# Mutations in an antibody Fv modeled against arsenate reductase

The target was arsenate reductase from *Paenalcaligenes hominis*: MTKIYHNPRCSKSRAALDMLNQRDLNPEVILYLQDPPSVEQLQQLVAKSNASLLDLVRTNESIFTELNLAAASEAELYKAVAAHPILLNRPIVETAKGVRLGRPIEAIDDIL

The starting Fv, numbered sequentially along each chain, was: VH: DVQLQESGPGLVKPSQSLSLTCTVTGYSSIWSNSRNWIRQFPGNKLEWMGYIEFNESIDYNPSLKSRISITRDTSKNQFFLQLNSVTTEDTATYYCAIDEKHSSYWGQGTLVTVSA VL: DIVLTQSPTIMSVSPGEKVTLTCSASSSISSLVNYWYQQKPGSSPKVWIYSTSKLASGVPARFSGSGSGTSYSLTISSMEAEDAASYFCLQMVYLPPTFGGGTKLELK

This is the structural model for those sequences.
Amino acid sequence: MTKIYHNPRCSKSRAALDMLNQRDLNPEVILYLQDPPSVEQLQQLVAKSNASLLDLVRTNESIFTELNLAAASEAELYKAVAAHPILLNRPIVETAKGVRLGRPIEAIDDIL
Amino acid sequence: DVQLQESGPGLVKPSQSLSLTCTVTGYSSIWSNSRNWIRQFPGNKLEWMGYIEFNESIDYNPSLKSRISITRDTSKNQFFLQLNSVTTEDTATYYCAIDEKHSSYWGQGTLVTVSA
Amino acid sequence: DIVLTQSPTIMSVSPGEKVTLTCSASSSISSLVNYWYQQKPGSSPKVWIYSTSKLASGVPARFSGSGSGTSYSLTISSMEAEDAASYFCLQMVYLPPTFGGGTKLELK
């Protein structure tokens, strides 16, 4: 089981998808901007990672500043990311071994 | 209840530029959704032309890259298409669209005819 | 560019018949076809199926989507008059996003 939370407009996300395909892992591709993870799904992704939700967030997005998310509680941050999936950093890869943000791409090797 | 409306000239001469405006109304956020231009040719073929995001990140269809420009005016909740050096093959119905989770919002489309 | 092929261009079906619309992809390296759009004359396209098999809001349960690799389908279990429309598949996994050429579904 391999999933990639993919944005085709992001070069690192494309590179990660290519890497998974070259290894014949046949990933399930989730276009998270169009089919975003729920709060529960985000919690599961974070639990399988060695990162916090904030580590998986794009803090340079204007919506992050506009909603004052730097001061948000953890619960508020989960709700904001679920409501505004542009906040989710990418690519995120999930396997049976865990979850990694592919920044750098080599981080994904830890869970393959 | 987000609504999109395309506007602009319906007739353009070859070698000139096609310019269209998409006006967005309703209470939708302007910062989180990709804004796209899509066209539909006679015979119904659909072609994605390009998009612009709130942070002004832009991608164009490589087939149009040398001729296309997409811009926006957030104060008016509008985004724009310019297609340069048009030919009769650019005759199509032009749609603006905003991506939405599980769906998308599209305008009604505007026919642009390129004719001498 | 990923080419999506829909055949036939026009399909005529009697009320109550099962309809299967197909979309073939030029690449098999991942699950490619994410969306199906329905378009009625004089209207813009509407998302009908997303994520290959999930129905958009308001889509009747008689519709379903399936497929993987190079072969995808939209199925109507029992044709109704309101289902007469053009249907387009779309992939958004690789840039540029590409549409199939469409199948016009007509009531016989």

All complexes were modeled, and all binding outcomes are predictions drawn from those models rather than measurements.

## 1. Heavy S32R

Heavy S32R, in CDR-H1, ranked about level with the starting design. The serine had grazed target I86, and the longer arginine found no lasting partner. Light S30 picked up packing against target N26, but the starting design remained the current lead.

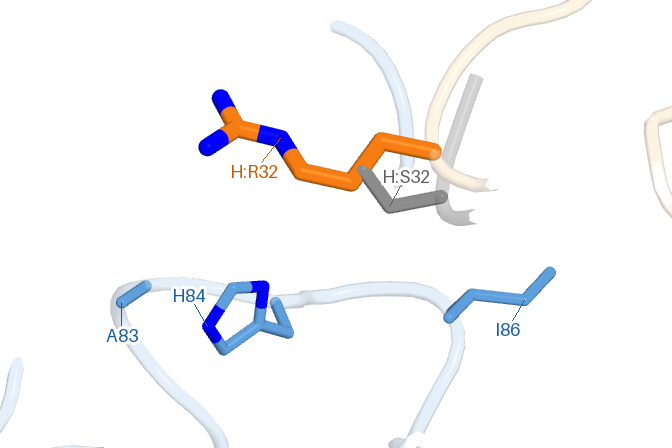
Heavy S32R near target A83, H84 and I86, with the old side chain gray, the new one orange and target residues blue. Only one of the repeated predictions is pictured each time, with dashes for its possible hydrogen bonds; a bond that most other predictions lack is treated as absent in the text.

## 2. Light S30W

Light S30W, in CDR-L1, left predicted affinity essentially unchanged and was not kept. Serine had only brushed target V29, and tryptophan, despite its broad ring, made no stable contact.

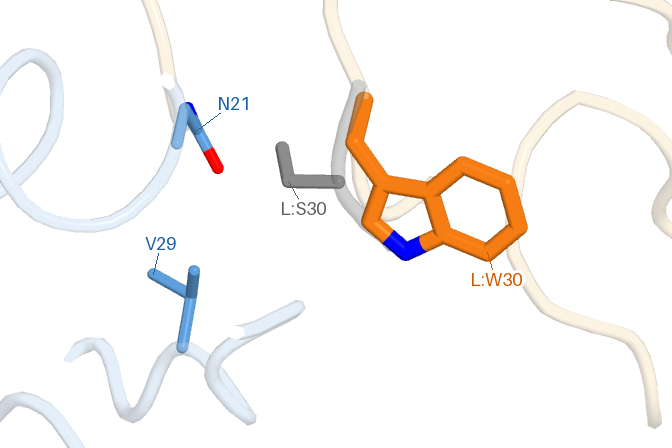
Light S30W with target N21 and V29.

## 3. Heavy E53F

With heavy E53F, in CDR-H2, predicted affinity decreased sharply. The glutamate had lain at the margins of target R9 and I86, whereas the mutant could not be placed confidently on the target. A bulky, uncharged ring may suit the surroundings of R9 poorly, although the faint original contacts do not explain so large a loss.

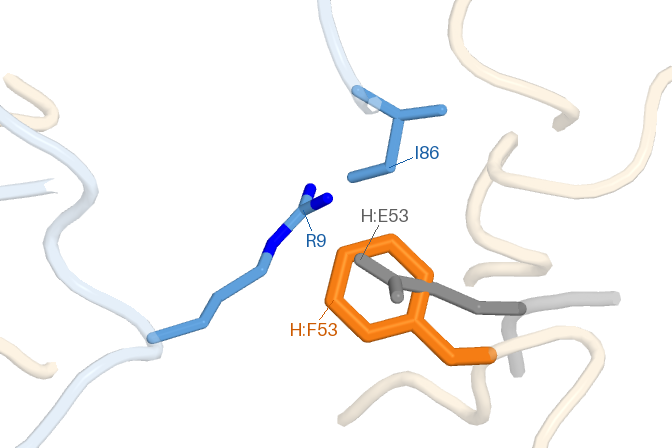
Heavy E53F with target R9 and I86.

## 4. Heavy W31L

Heavy W31L, in CDR-H1, was expected neither to help nor to hurt. Tryptophan had packed against target I63, and the smaller leucine held no consistent contact. That packing therefore appeared dispensable, though the current lead retained tryptophan.

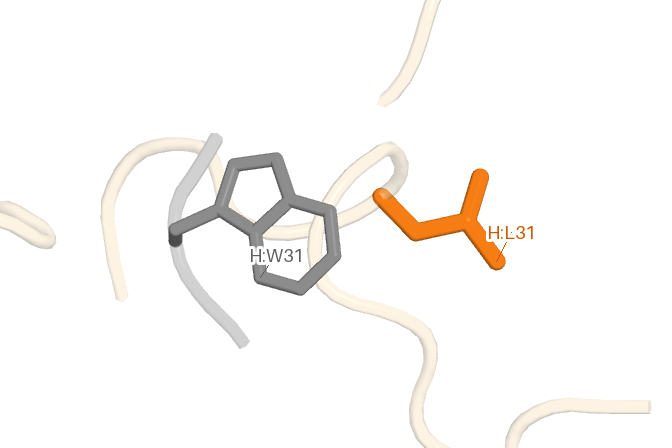
Heavy W31L, with the old binder superimposed on the new pose and no target residue near enough to draw.

## 5. Heavy Y51R

The design with heavy Y51R, in CDR-H2, scored below the current lead. Like tyrosine, the arginine lay against target R9, but it brought a second positive charge close to that residue. Repulsion probably made it a poorer neighbor than the neutral aromatic ring.

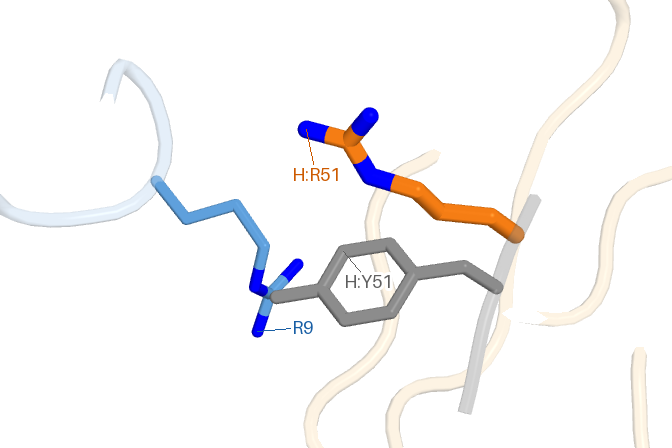
Heavy Y51R with target R9.

## 6. Heavy D99Y

Heavy D99Y, in CDR-H3, made little difference to the ranking and was set aside. Aspartate had scarcely reached target Q34, and tyrosine formed no persistent contact. Elsewhere, heavy Y51 gained a hydrogen bond to target R9 and light I29 packed against target N21, without a net predicted benefit.

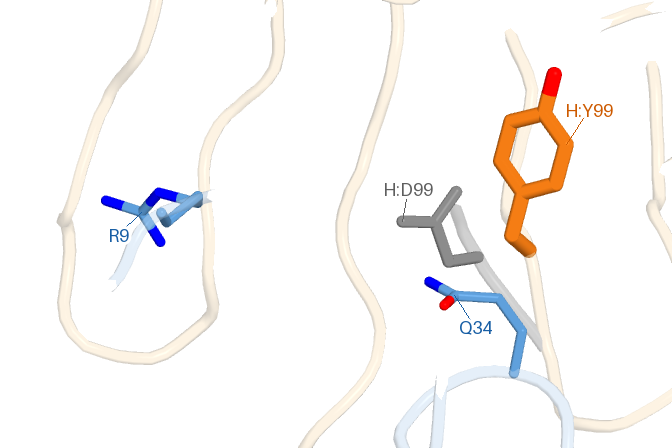
Heavy D99Y with target R9 and Q34.

## 7. Light L32I

Light L32I, in CDR-L1, increased predicted affinity, and this design became the current lead. Neither leucine nor isoleucine touched the target consistently, so direct contacts do not account for the gain. Branching closer to the backbone may have influenced the shape of the loop, but this remains conjecture.

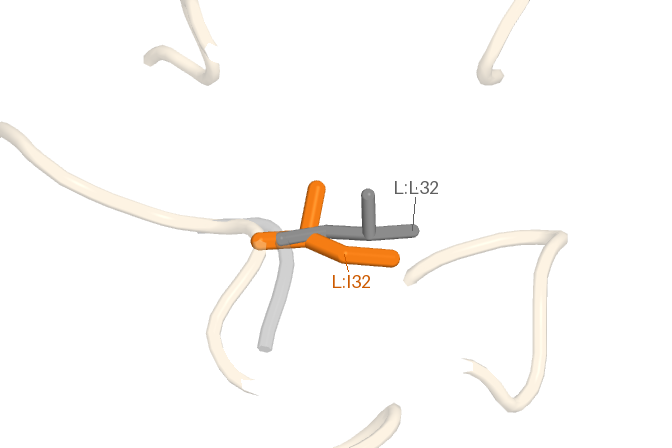
Light L32I, with no target residue near enough to draw.

## 8. Heavy K101R

Heavy K101R, in CDR-H3, ranked worse than the current lead, which now carried light L32I. Lysine had packed against target P36 and hydrogen-bonded to the backbone of target A83. Arginine preserved the charge and the hydrogen bond but lost the packing, suggesting that lysine's fit against the proline ring mattered.

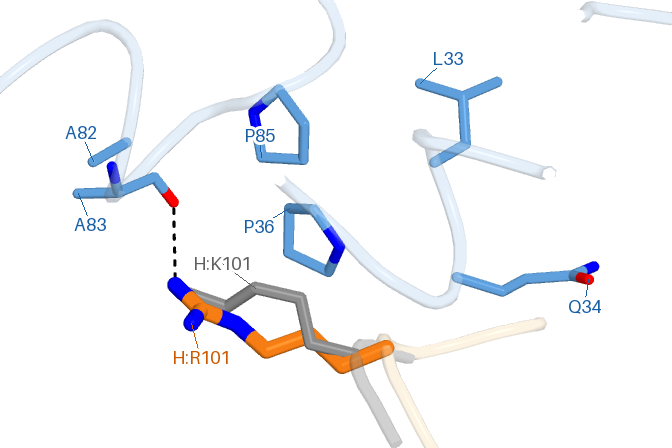
Heavy K101R among target residues including P36 and A83.

## 9. Light Y94Q

Light Y94Q, in CDR-L3, was expected to hurt binding severely. Tyrosine had packed against L17 and hydrogen-bonded to N21, both helical target residues. Glutamine maintained neither interaction, and new packing of light S30 against target N26 did not compensate. The site appeared to favor a large hydrophobic surface tipped with a polar group.

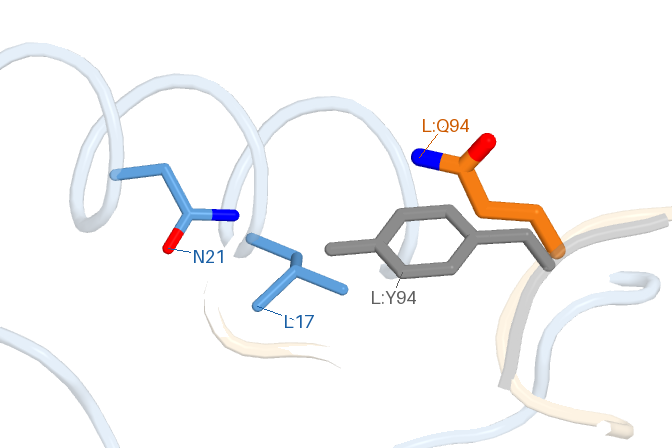
Light Y94Q with target L17 and N21.

## 10. Heavy E53D

The design with heavy E53D, in CDR-H2, scored about the same as the current lead and was not adopted. In that lead, glutamate packed against target R9 and formed a salt bridge with it, whereas the shorter aspartate had no steady contact. The bridge thus seemed expendable, and the earlier phenylalanine result may have reflected bulk or the loss of nearby negative charge.

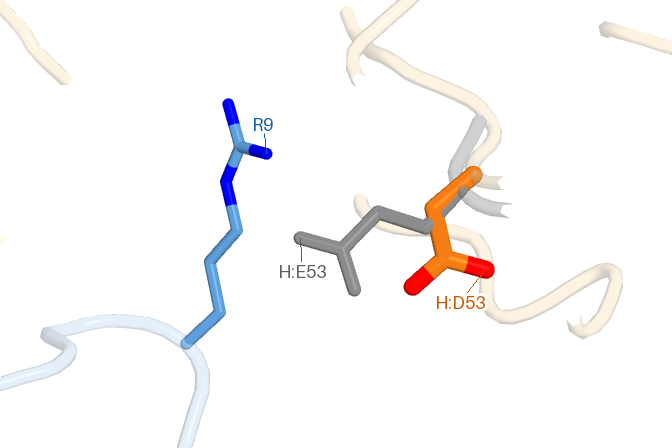
Heavy E53D with target R9.

## 11. Heavy E56R

Predicted affinity barely moved with heavy E56R, in CDR-H2, and the current lead stood. Glutamate had formed salt bridges with target R58 and R90 while lying near the like charge of target E61. Arginine engaged none of them reliably, which suggests that this mixed set of charges had contributed little overall.

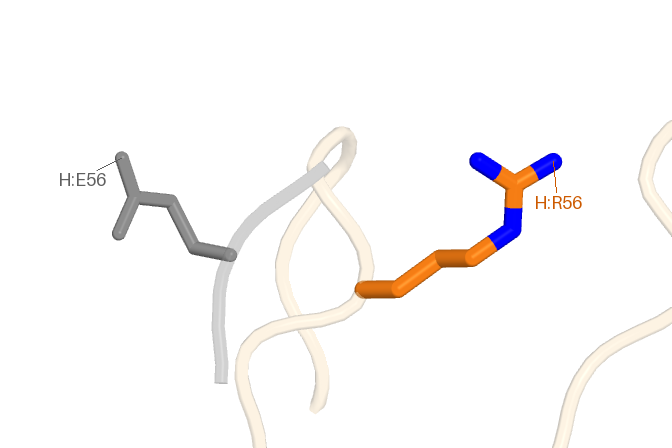
Heavy E56R, with the old binder superimposed on the new pose and no target residue near enough to draw.

## 12. Light Y35W

Light Y35W, in CDR-L1, ranked alongside the current lead without replacing it. Both rings packed against target Q34, so either aromatic residue appeared adequate. Additional packing of heavy H102 against target D35 and light M92 against target L31 brought no clear advantage.

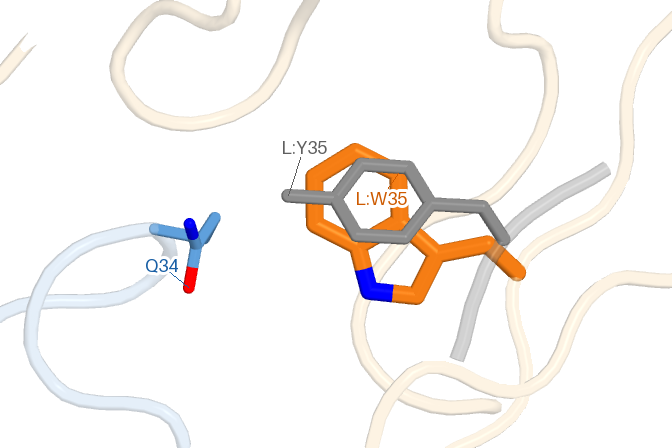
Light Y35W with target Q34.

## 13. Light V93A

The design with light V93A, in CDR-L3, scored far below the current lead. Alanine preserved the backbone hydrogen bond to target H6 but lost valine's packing against V29, on a target strand. Light Y35 also lost contact with target Q34, while light M92 gained packing against target L31. Valine's branched side chain probably helped seat the loop in a way the hydrogen bond alone could not.

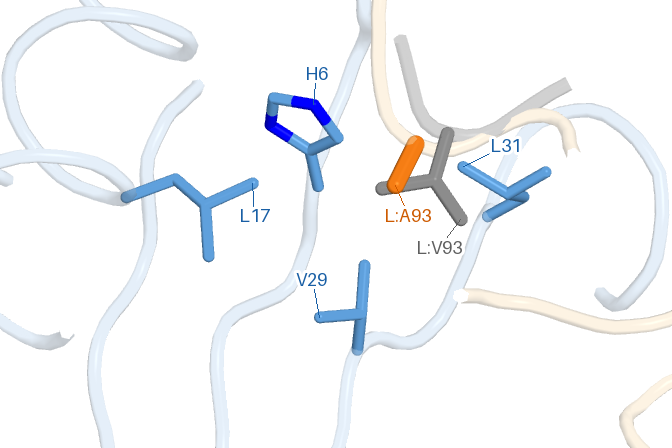
Light V93A with target H6, L17, V29 and L31.

## 14. Light L95M

Light L95M, in CDR-L3, had no appreciable effect on predicted affinity and was not carried forward. Methionine packed against target P8 as leucine had, consistent with a site that accepts either hydrophobic side chain. Heavy D99 formed a salt bridge with target R9 as heavy E53 lost its contacts there, and heavy K101 gained packing against target Q34.

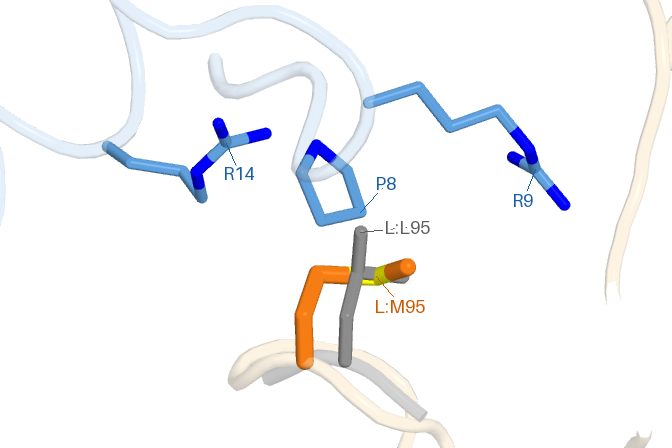
Light L95M with target P8, R9 and R14.

## 15. Light V93G

Light V93G, in CDR-L3, ranked much worse than the current lead. Valine had contacted target H6 and V29, but with glycine no reliable binding arrangement emerged. As with alanine, removing the hydrophobic branches was the likely cause, perhaps compounded by a more flexible backbone.

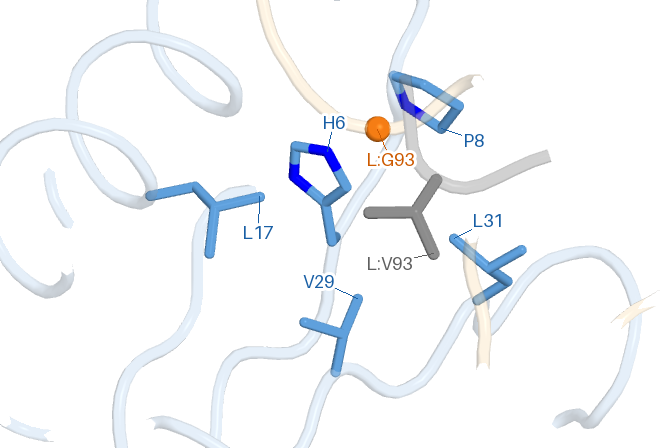
Light V93G among target residues including H6 and V29.

## 16. Heavy K101Q

Predicted affinity decreased with heavy K101Q, in CDR-H3. Glutamine packed against target P85 in place of lysine's contacts with target P36 and A83, and heavy H102 lost its backbone hydrogen bond to target Q34. Heavy D99 again displaced heavy E53 at target R9, while heavy F54 and light L95 gained packing against target S62 and R14, respectively. Both replacements of lysine lost the P36 contact, making it a plausible shared cause.

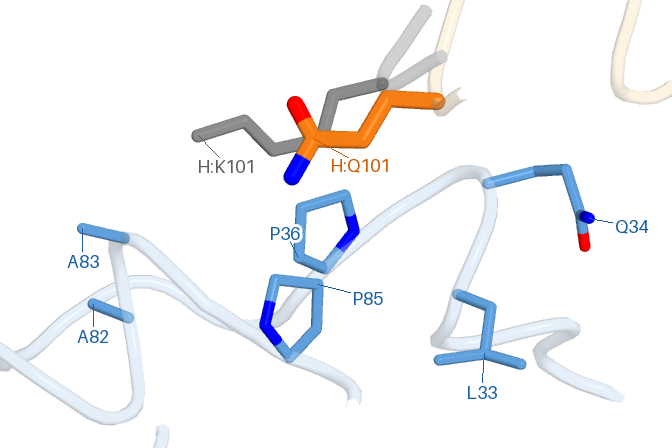
Heavy K101Q among target residues including P36, A83 and P85.

## 17. Light S51Y

Light S51Y, in CDR-L2, was expected to hurt binding greatly. Serine had hydrogen-bonded to D35 in a target loop, and the tyrosine mutant yielded no trustworthy model of the complex. Although tyrosine also carries a hydroxyl, its ring was probably too large for so close an approach.

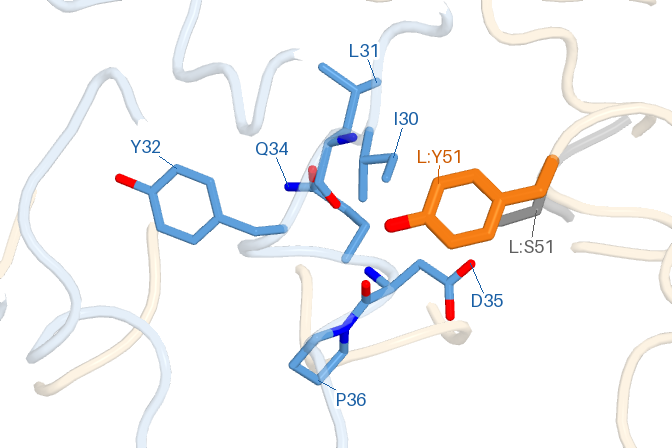
Light S51Y, with the mutant superimposed on the earlier pose, near target residues including Q34, D35 and P36.

## 18. Light I29F

The design with light I29F, in CDR-L1, scored above the current lead and replaced it. Isoleucine had only skimmed target N21, whereas phenylalanine packed against it. The longer, flat side chain probably covered more of this helical surface, which light Y94 also engaged.

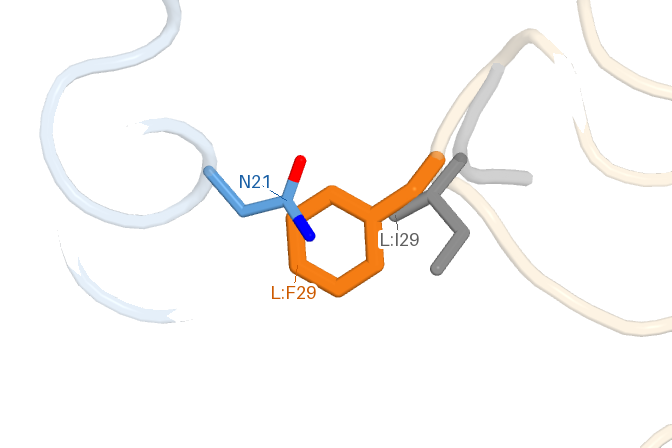
Light I29F with target N21.

## The best design and the target's preferences

The best design carried light I29F + L32I and ranked far better than the starting Fv: VH: DVQLQESGPGLVKPSQSLSLTCTVTGYSSIWSNSRNWIRQFPGNKLEWMGYIEFNESIDYNPSLKSRISITRDTSKNQFFLQLNSVTTEDTATYYCAIDEKHSSYWGQGTLVTVSA VL: DIVLTQSPTIMSVSPGEKVTLTCSASSSFSSIVNYWYQQKPGSSPKVWIYSTSKLASGVPARFSGSGSGTSYSLTISSMEAEDAASYFCLQMVYLPPTFGGGTKLELK

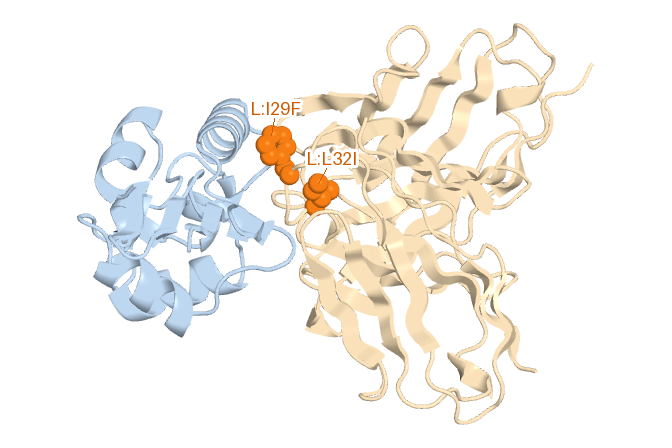
The whole final complex, with the target pale blue, the binder pale orange and side chains that differ from the start as orange spheres.

In this confidently modeled complex, CDR-L3 appeared central to the interface. The predictions favored a branched hydrophobic residue at light 93 against target V29, tyrosine at light 94 against target L17 and N21, and leucine or methionine at light 95 against target P8. In CDR-L1 they favored phenylalanine at light 29 beside target N21 and, for unclear reasons, isoleucine at light 32.

Along the target loop from Q34 to P36, the models preferred a small hydrogen-bonding residue at light 51 and lysine at heavy 101, and accepted either tested aromatic at light 35. Heavy H102 and light K54 also engaged this loop but were not varied. Around target R9, the predictions favored tyrosine at heavy 51 and an acidic residue at heavy 53.

They argued against shrinking light 93, removing the ring at light 94, replacing the lysine at heavy 101, putting bulky rings at light 51 or heavy 53, and placing positive charge at heavy 51 beside target R9. Larger side chains at light 30, heavy 32 and heavy 99 found no stable partner and offered no predicted gain.